Target, a Lacal_2735 family protein from Nonlabens: MDSGKEIERVKKQIEIKEKHYTQLISKAFKVAPKDRKWSERLCSIAKELKNEIQQLRIKMEQYQEV

Starting binder, an antibody Fv: VH: EVKLQESGGGLVQPGGSMKLSCVASGFTSSNYLLSWVRQSPEKGLEWVAEIWNGDQSPATHYAESVKGKFIISRDDSKSRLYLQMNSLRAEDTGIYYCVLTDYLQGNTIYWGQGTSVTVSS VL: DIQLTQSPAFMAASPGEKVTITCSVSSSDVDSDLHWYQQKSETSPKPWIYGASNLASGVPVRFSGSGSGTSYSLTISSMEAEDAATYYCQQTDYRLITFGGGTKLEIK

Predicted starting complex, target first:
């Protein structure tokens, strides 16, 4: 297995998910004065996404330690 | 893996009513938006209504063209989405798609196969 | 209301030709949350490009997406017969899903 190619794939996944996280937070902020419950749901999704990003970062560190 | 299947379309006279149904399965997130989108040759793809999952009083929104005529609803225990269409007119003719937006997966939209609605005398 | 304007509404391309389809958005509030769908006759739209530039699963690498703010494009580097379809752009602003009018792409 080519570790360098897998590291690049994981890096791209992280980049995409971080952009999405920023968009979710921005949307939650815009929605908060209009629909507080929906803003809270968007924040919950963003939190779940942040956990996914953290797991990907751990995975990337494991490839680099070989 | 996401599967959406619409039913309930057909021929209806102007002024009539019709209820569409959609069964949704195969998604991995509980944070999703269910919507109806219709398609006609004259107007192309047109968003109709949306409803969010998993809330006792879920937010609903309607296109101005159907506000007061259509009612979106859902049964979360069966993962079903409904569209009650009232006071139908010829301009409501089209293919109605059930769609799902998964907000965890980059706001990707998943489409059903569509159900045809024809409003004609 | 957000409006999406696709251009051209219709085009034809020869095999091997580079194709560019554009989508203009009436508001700069759209954050790279613009998507593209491919629809062939008698089928439902299929996700094609998401987040302006990311190819959906199974989409050939000859497709690419780019753009930001109010101007987005879908590009086919080398047209193939199977790429003949109608392409729709779509964006989601808060609660609203909005579609472009579509670009019908045919093979010459």
């Amino acid at each position: 297995m080519d570790s360098g190619k897998e590291i690049e794939r994981v890096k791209k996944q992280i980049e995409i998910k971080e952009k999405h996280y920023t968009q979710l937070i921005s949307k939650a902020f815009k929605v908060a004065p209009k629909d507080r419950k929906w803003s809270e749901r968007l924040c919950s999704i963003a939190k779940e996404l942040k956990n996914e990003i953290q797991q990907l970062r751990i995975k990337m560190e494991q490839y680099q330690e070989v | 893996e996401v599967k959406l299947q619409e039913s309930g379309g057909g021929l209806v006279q102007p002024g009539g009513s019709m209820k569409l149904s959609c069964v949704a399965s195969g998604f991995t997130s509980s944070n999703y938006l269910l919507s109806w989108v219709r398609q006609s040759p004259e107007k192309g793809l047109e968003w109709v209504a949306e409803i969010w999952n998993g809330d006792q009083s879920p937010a609903t929104h309607y296109a101005e063209s159907v506000k007061g005529k259509f009612i979106i609803s859902r049964d979360d225990s069966k993962s079903r989405l409904y569209l009650q269409m009232n006071s139908l007119r010829a301009e409501d003719t089209g293919i109605y798609y059930c769609v799902l937006t998964d907000y965890l997966q980059g706001n990707t939209i998943y489409w059903g196969q569509g159900t045809s609605v024809t409003v004609s005398s | 209301d957000i409006q999406l304007t696709q251009s051209p509404a219709f085009m034809a391309a020869s095999p091997g030709e580079k194709v560019t389809i554009t989508c203009s958005v009436s508001s700069s509030d759209v954050d790279s949350d613009l998507h593209w769908y491919q629809q062939k006759s008698e089928t439902s739209p299929k996700p094609w490009i998401y987040g302006a530039s990311n190819l959906a699963s199974g989409v050939p690498v000859r497709f690419s997406g780019s753009g930001s703010g109010t101007s987005y494009s879908l590009t086919i580097s080398s047209m193939e017969a199977e790429d003949a379809a109608t392409y729709y752009c779509q964006q989601t602003d808060y609660r609203l899903i909005t579609f472009g009018g579509g670009t019908k792409l045919e093979i010459k």

The site was mostly helical. One stretch ran from I16 through H20, Q23 and L24 to K27, K30, V31 and K34, and beyond the loop residue D35 a second carried W38, R41, L42, I45 and E48. Binder residues are marked HC or LC for the heavy or light chain, and unmarked residues belong to the target. Numbering is sequential along each chain and follows no antibody scheme.

Nothing here was measured: every structure and every effect on binding is a prediction. Each variant was made from the incumbent, the best design up to that point, and compared with it.

## Variant 1: HC G106M

HC G106, in CDR-H3, had no contacts that could be assigned, because the starting design could not be placed reliably on the target. With methionine there, predicted affinity increased, and the variant became the incumbent. HC M106 lay against I16 and H20. A flexible hydrophobic side chain probably gave the loop a foothold that glycine could not offer.

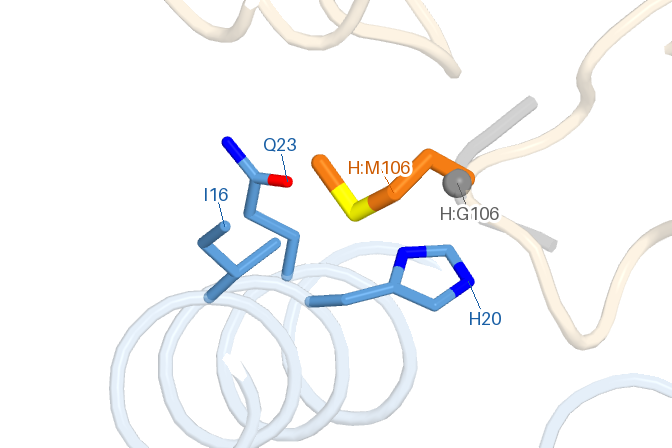
HC G106M beside I16, H20 and Q23, with the old side chain in gray, the new one in orange and target residues in blue. Each close-up shows one of several predicted models, with close polar atoms joined by dashes; the description keeps to bonds found in a majority of the models.

## Variant 2: HC Y103I

In CDR-H3, HC Y103 rested against W38, L42 and I45 and made a backbone hydrogen bond to H20. The isoleucine variant ranked about level with the incumbent and was not kept. It retained the hydrogen bond and the I45 contact, while HC L104 reached E52. The ring's wider coverage apparently added little.

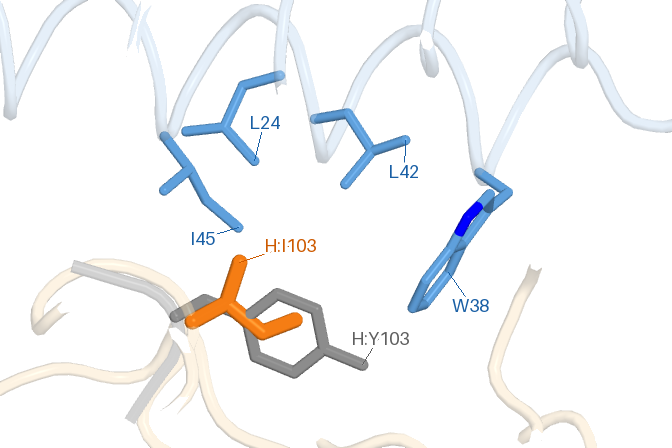
HC Y103I with L24, W38, L42 and I45.

## Variant 3: HC S29T

HC S29, in CDR-H1, only grazed E48. Predicted affinity was lower with threonine, and the model no longer settled on a dependable placement. The added methyl group may have disturbed the loop, but so faint a contact does not explain the loss.

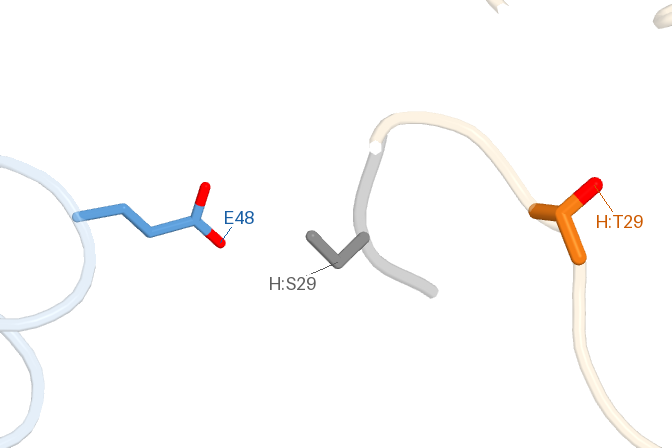
HC S29T near E48, with the variant laid onto the earlier design's pose.

## Variant 4: HC unchanged, LC R95F

LC R95, in CDR-L3, leaned on W38. The phenylalanine variant ranked better and took over as incumbent.

The ring contacted V31 and K34 as well as W38. A neutral aromatic group plausibly suited the valine, the indole and the lysine's hydrocarbon stem better than a positive charge did. Elsewhere, HC N31 and HC N53 gained hydrogen bonds to R41 and HC E50 met W38, while LC Y94 let go of D35.

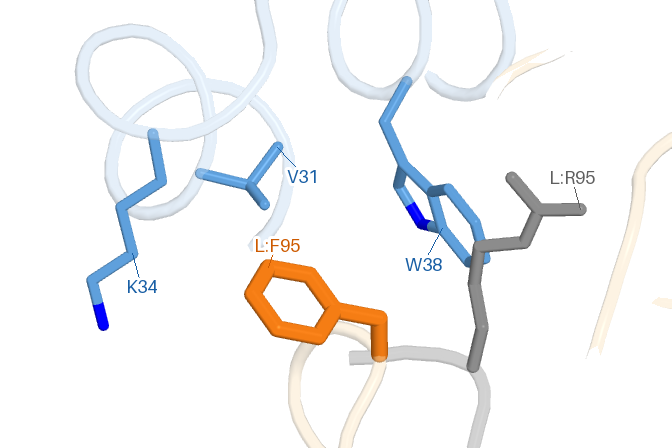
LC R95F with V31, K34 and W38.

## Variant 5: HC W52F

HC W52, in CDR-H2, spanned W38, R41, L42 and I45. Predicted affinity decreased with this swap. Phenylalanine kept the other contacts but missed L42, which suggests that the smaller ring could not cover the whole patch.

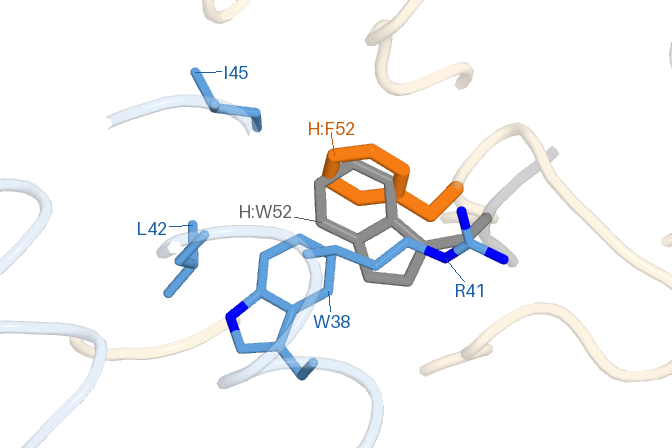
HC W52F with W38, R41, L42 and I45.

## Variant 6: HC D55Y, HC A59I and LC D93W

In CDR-H2, HC D55 formed a salt bridge with R41 and HC A59 touched W38. LC D93, in CDR-L3, had no lasting contact. Together, the swaps ranked worse.

LC W93 lay along K27, K30 and V31, with backbone hydrogen bonds to K27 and W38. However, HC Y55 engaged nothing consistently, HC I59 merely brushed R41, and HC L33 and HC E50 left W38. The heavy-chain losses may have outweighed the new surface, though no single swap can be blamed.

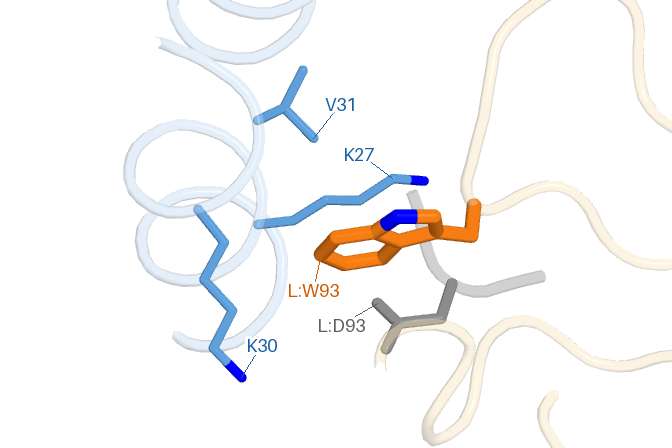
LC D93W with K27, K30 and V31.

## Variant 7: HC L104T, HC M106I and LC A52T

In CDR-H3, HC L104 contacted I45, E48, L49 and E52, and HC M106 contacted I16 and H20. LC A52, in CDR-L2, had no regular partner on the target. Predicted affinity was higher, and all three swaps passed into the new incumbent.

HC I106 extended its position's reach to K19 and Q23. HC T104 gave up the leucine's contacts and only skimmed H20, while LC T52 remained unengaged. LC Y94 gained K34, and HC D55 lost its salt bridge. A closer fit of the branched isoleucine is a plausible reason for the gain, but the swaps were not tested separately.

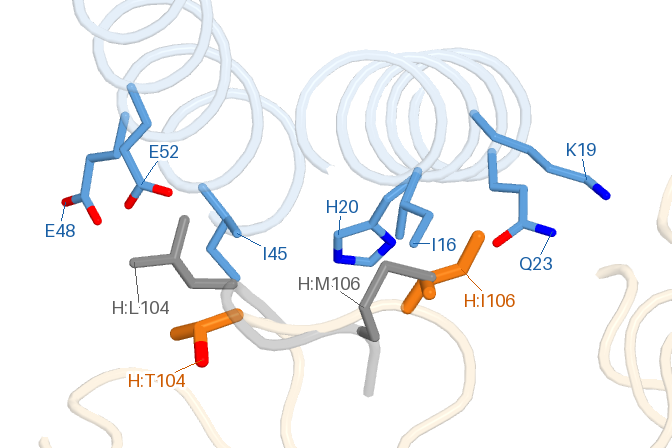
HC M106I and HC L104T with I16, K19, H20, Q23, I45, E48 and E52.

## Variant 8: LC F95R

LC F95 sat against V31, K34 and W38. On returning it to arginine, predicted affinity decreased sharply. The arginine kept W38 and made a salt bridge with D35, but the binder moved on the target: HC L33 and HC E50 lost W38, and HC W52 lost L42. Neither the ion pair nor new hydrogen bonds to E48 seemed able to replace the nonpolar contacts.

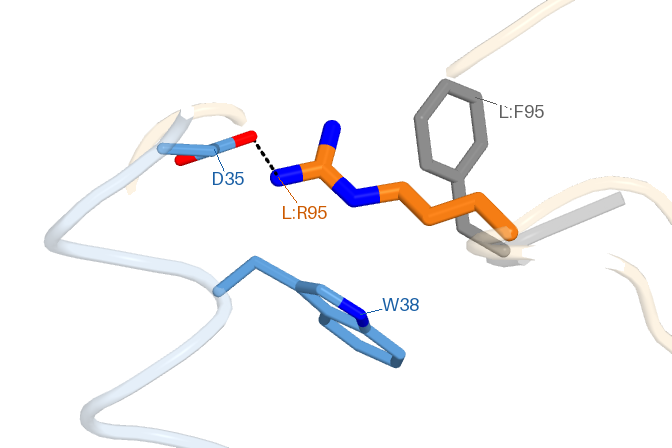
LC F95R with D35 and W38, the old binder laid onto the new pose.

## Variant 9: HC D55A

HC D55 had no persistent target contact in this incumbent. The alanine variant ranked far worse and could not be positioned with confidence. Direct contacts offer no explanation. The aspartate may have supported the shape of CDR-H2, or supplied a helpful negative charge near a basic surface.

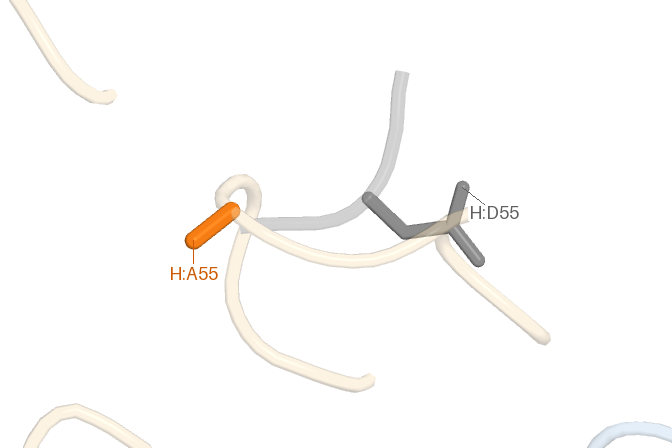
HC D55A, with the variant laid onto the earlier design's pose and no target residue close enough to draw.

## Variant 10: HC N31K

HC N31, in CDR-H1, hydrogen-bonded to R41 and touched I45. With lysine, predicted affinity was much lower. HC K31 kept I45 and paired with E48, and HC D55 regained its bridge to R41, yet the hydrogen bonds from HC N31 and HC N53 to R41 disappeared. Asparagine can accept a hydrogen bond from arginine, whereas lysine cannot and brings a like charge, which probably upset this polar network.

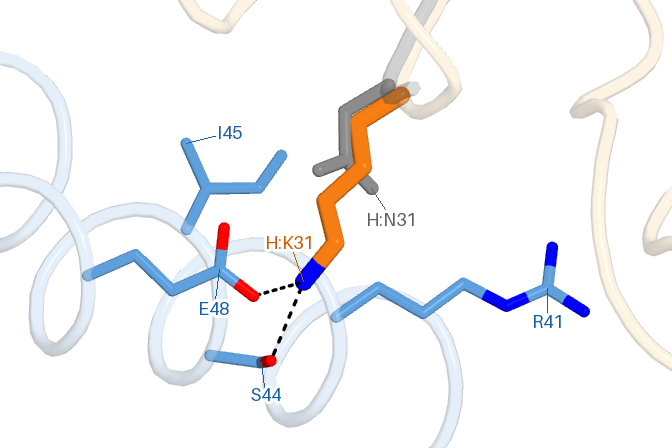
HC N31K with R41, S44, I45 and E48.

## Variant 11: HC N31K, LC S32N and LC F95R

HC N31 engaged R41 and I45, LC S32 in CDR-L1 brushed K30, and LC F95 met V31, K34 and W38. The combination ranked far worse. Salt bridges to E48 and D35 formed again, while LC N32 found no stable partner. The lysine and arginine had each been costly alone, so they probably sufficed for the loss, and the effect of LC S32N remained unknown.

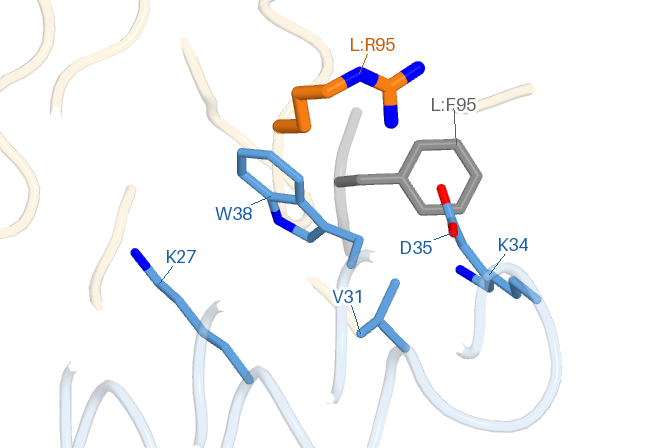
LC F95R with K27, V31, K34, D35 and W38.

## Variant 12: HC Q105E

HC Q105, in CDR-H3, made only glancing contact with H20. A large decrease in predicted affinity followed the swap. Glutamate touched H20 just as lightly, so the contacts do not account for it. The cost of shielding a new charge from water is one possibility.

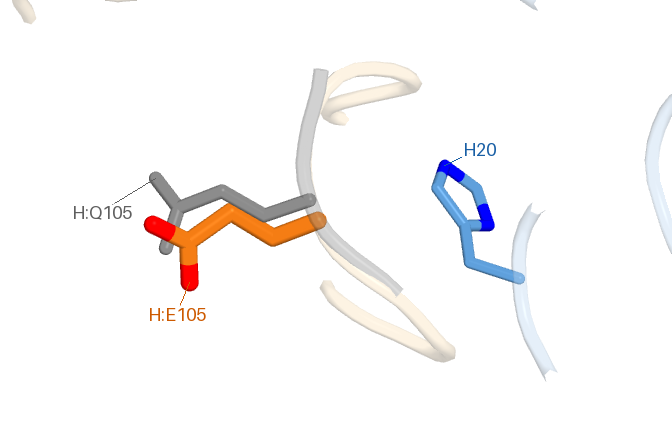
HC Q105E beside H20.

## Variant 13: HC Y103M

HC Y103 now lay against L24, L42 and I45, still with its backbone hydrogen bond to H20. Predicted affinity was essentially unchanged with methionine, and the incumbent stayed. The side-chain contacts vanished but the hydrogen bond survived, as it had with isoleucine. The backbone may matter more here than the ring, although new bonds from HC D55 to R41 and LC D33 to Q23 could have compensated.

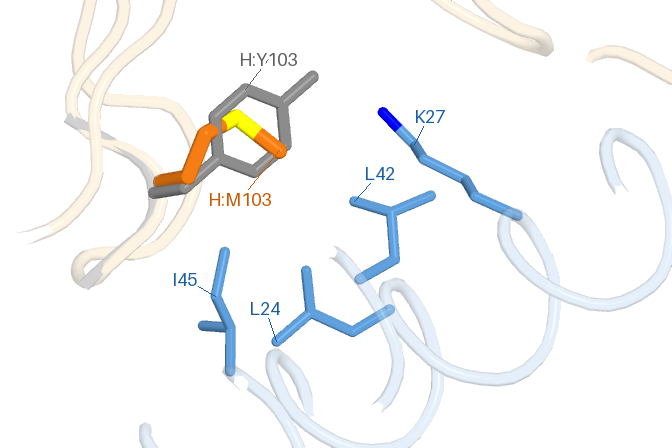
HC Y103M with L24, K27, L42 and I45.

## Variant 14: HC W52F, HC P58Y and HC I106L

HC W52 covered W38, R41, L42 and I45, and HC I106 covered I16, K19, H20 and Q23. HC P58, in CDR-H2, had no consistent contact. This variant ranked much worse.

The binder settled in a different position, with HC F52 holding only W38, HC L106 only H20, and HC Y58 nothing lasting. Hydrogen bonds to R41 were also lost. Loosening both patches at once was a likely cause, though this variant could not apportion the damage.

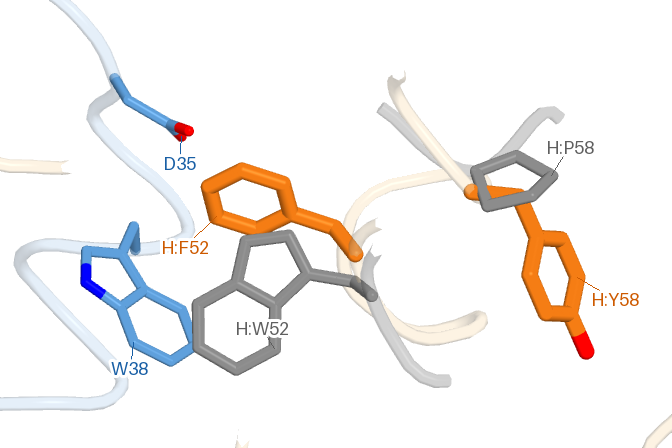
HC W52F and HC P58Y with D35 and W38, the old binder laid onto the new pose.

## Variant 15: HC I106L

Here HC I106, in contact with I16, K19, H20 and Q23, was changed alone. Predicted affinity decreased steeply. Leucine reached just I16 and H20, as methionine had. Since leucine and isoleucine are isomers, shape was the likely cause: branching next to the backbone seemed to fit this stretch of helix.

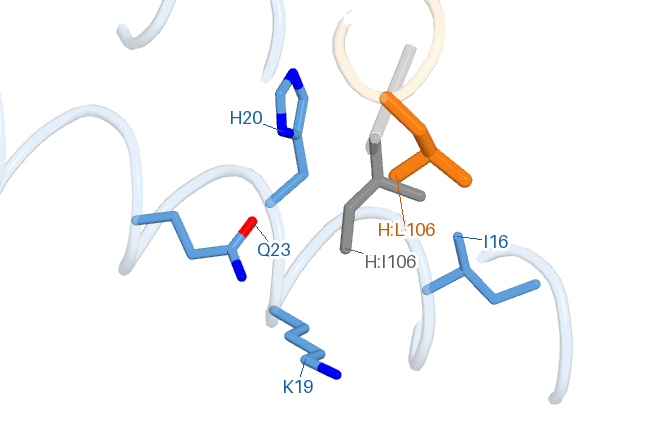
HC I106L with I16, K19, H20 and Q23.

## Variant 16: HC W52F

The swap from variant 5 was repeated on the current incumbent, where HC W52 still spanned W38, R41, L42 and I45. It ranked far worse. This time phenylalanine kept L42 and missed I45. In both backgrounds the smaller ring left part of the patch uncovered, pointing to a need for the full indole.

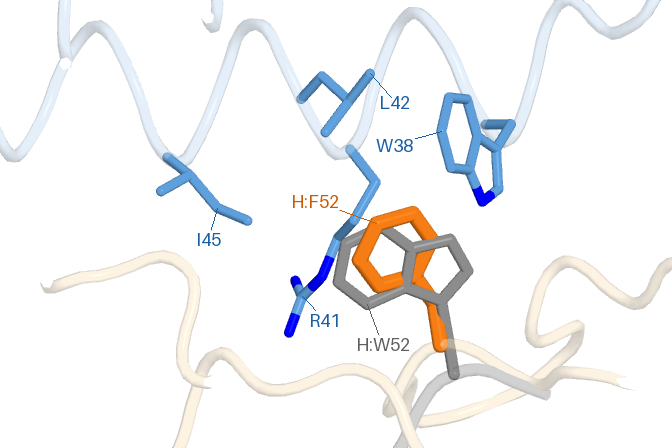
HC W52F with W38, R41, L42 and I45.

## Variant 17: LC Y94L

LC Y94, in CDR-L3, lay across K30, V31 and K34. Leucine gave lower predicted affinity. It retained V31 and K34 but lost K30, and the framework residue HC H61 no longer rested against D35. A broad aromatic face probably suited the lysine side chains better than a shorter aliphatic group.

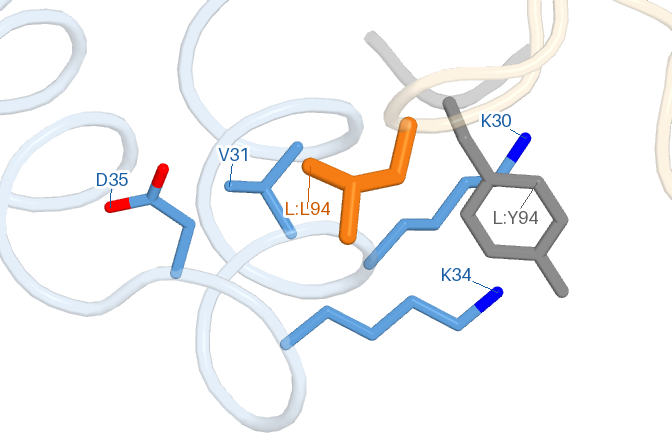
LC Y94L with K30, V31, K34 and D35.

## Variant 18: HC I106L, LC S32W and LC Y94I

HC I106 contacted I16, K19, H20 and Q23, LC S32 grazed K30, and LC Y94 covered K30, V31 and K34. Predicted affinity was far lower for the combination.

LC W32 spread over H20, Q23, L24 and K27, but HC L106 again lost K19 and Q23, and LC I94 held only K27 and V31. HC I106L had been very costly alone, so the tryptophan's own effect was unclear. Its added surface did not rescue the design.

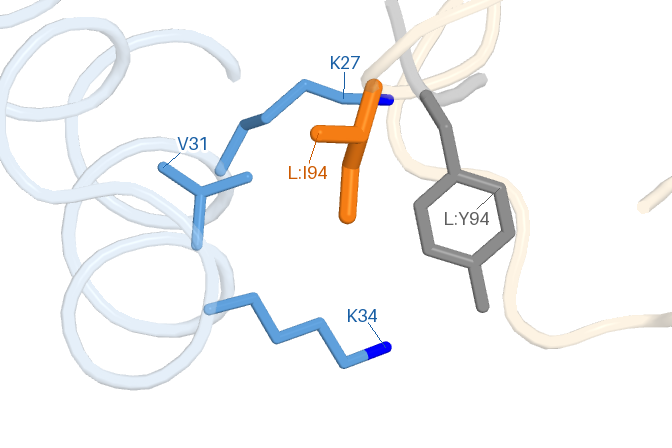
LC Y94I with K27, V31 and K34, the old binder laid onto the new pose.

## What the target wants

The best design was variant 7, carrying HC L104T, HC G106I, LC A52T and LC R95F relative to the start. It ranked far better than the starting design, with moderate confidence in its predicted interface.

Final sequence: VH: EVKLQESGGGLVQPGGSMKLSCVASGFTSSNYLLSWVRQSPEKGLEWVAEIWNGDQSPATHYAESVKGKFIISRDDSKSRLYLQMNSLRAEDTGIYYCVLTDYTQINTIYWGQGTSVTVSS VL: DIQLTQSPAFMAASPGEKVTITCSVSSSDVDSDLHWYQQKSETSPKPWIYGTSNLASGVPVRFSGSGSGTSYSLTISSMEAEDAATYYCQQTDYFLITFGGGTKLEIK

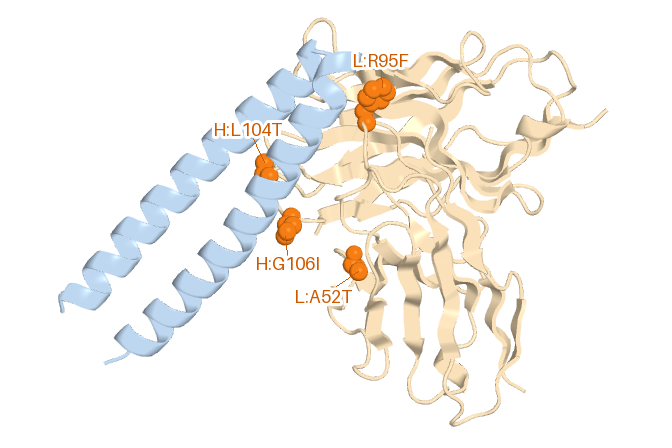
The whole final complex, with the target in pale blue, the binder in pale orange and side chains that differ from the start as orange spheres.

The predictions favored well-fitted nonpolar side chains on three patches. The surface formed by I16, K19, H20 and Q23 preferred isoleucine at HC 106. W38, R41, L42 and I45 preferred the large ring of HC W52, with HC L33, HC E50, HC A59 and HC H61 also surrounding W38. Around V31 and K34, the aromatic pair LC Y94 and LC F95 did best.

Polar contacts completed the modelled interface. HC N31 and HC N53 hydrogen-bonded to R41, HC H61 bonded to D35, and LC D31 paired with K30, though only HC N31 was tested. HC 103 tolerated other hydrophobic residues, all of which preserved its backbone bond to H20.

The predictions argued against smaller or differently branched side chains at the main nonpolar positions, and against positive charges at HC 31 or LC 95, even when these made salt bridges. They also favored keeping HC S29, HC D55 and HC Q105, where small swaps lowered predicted affinity despite little or no direct contact with the target.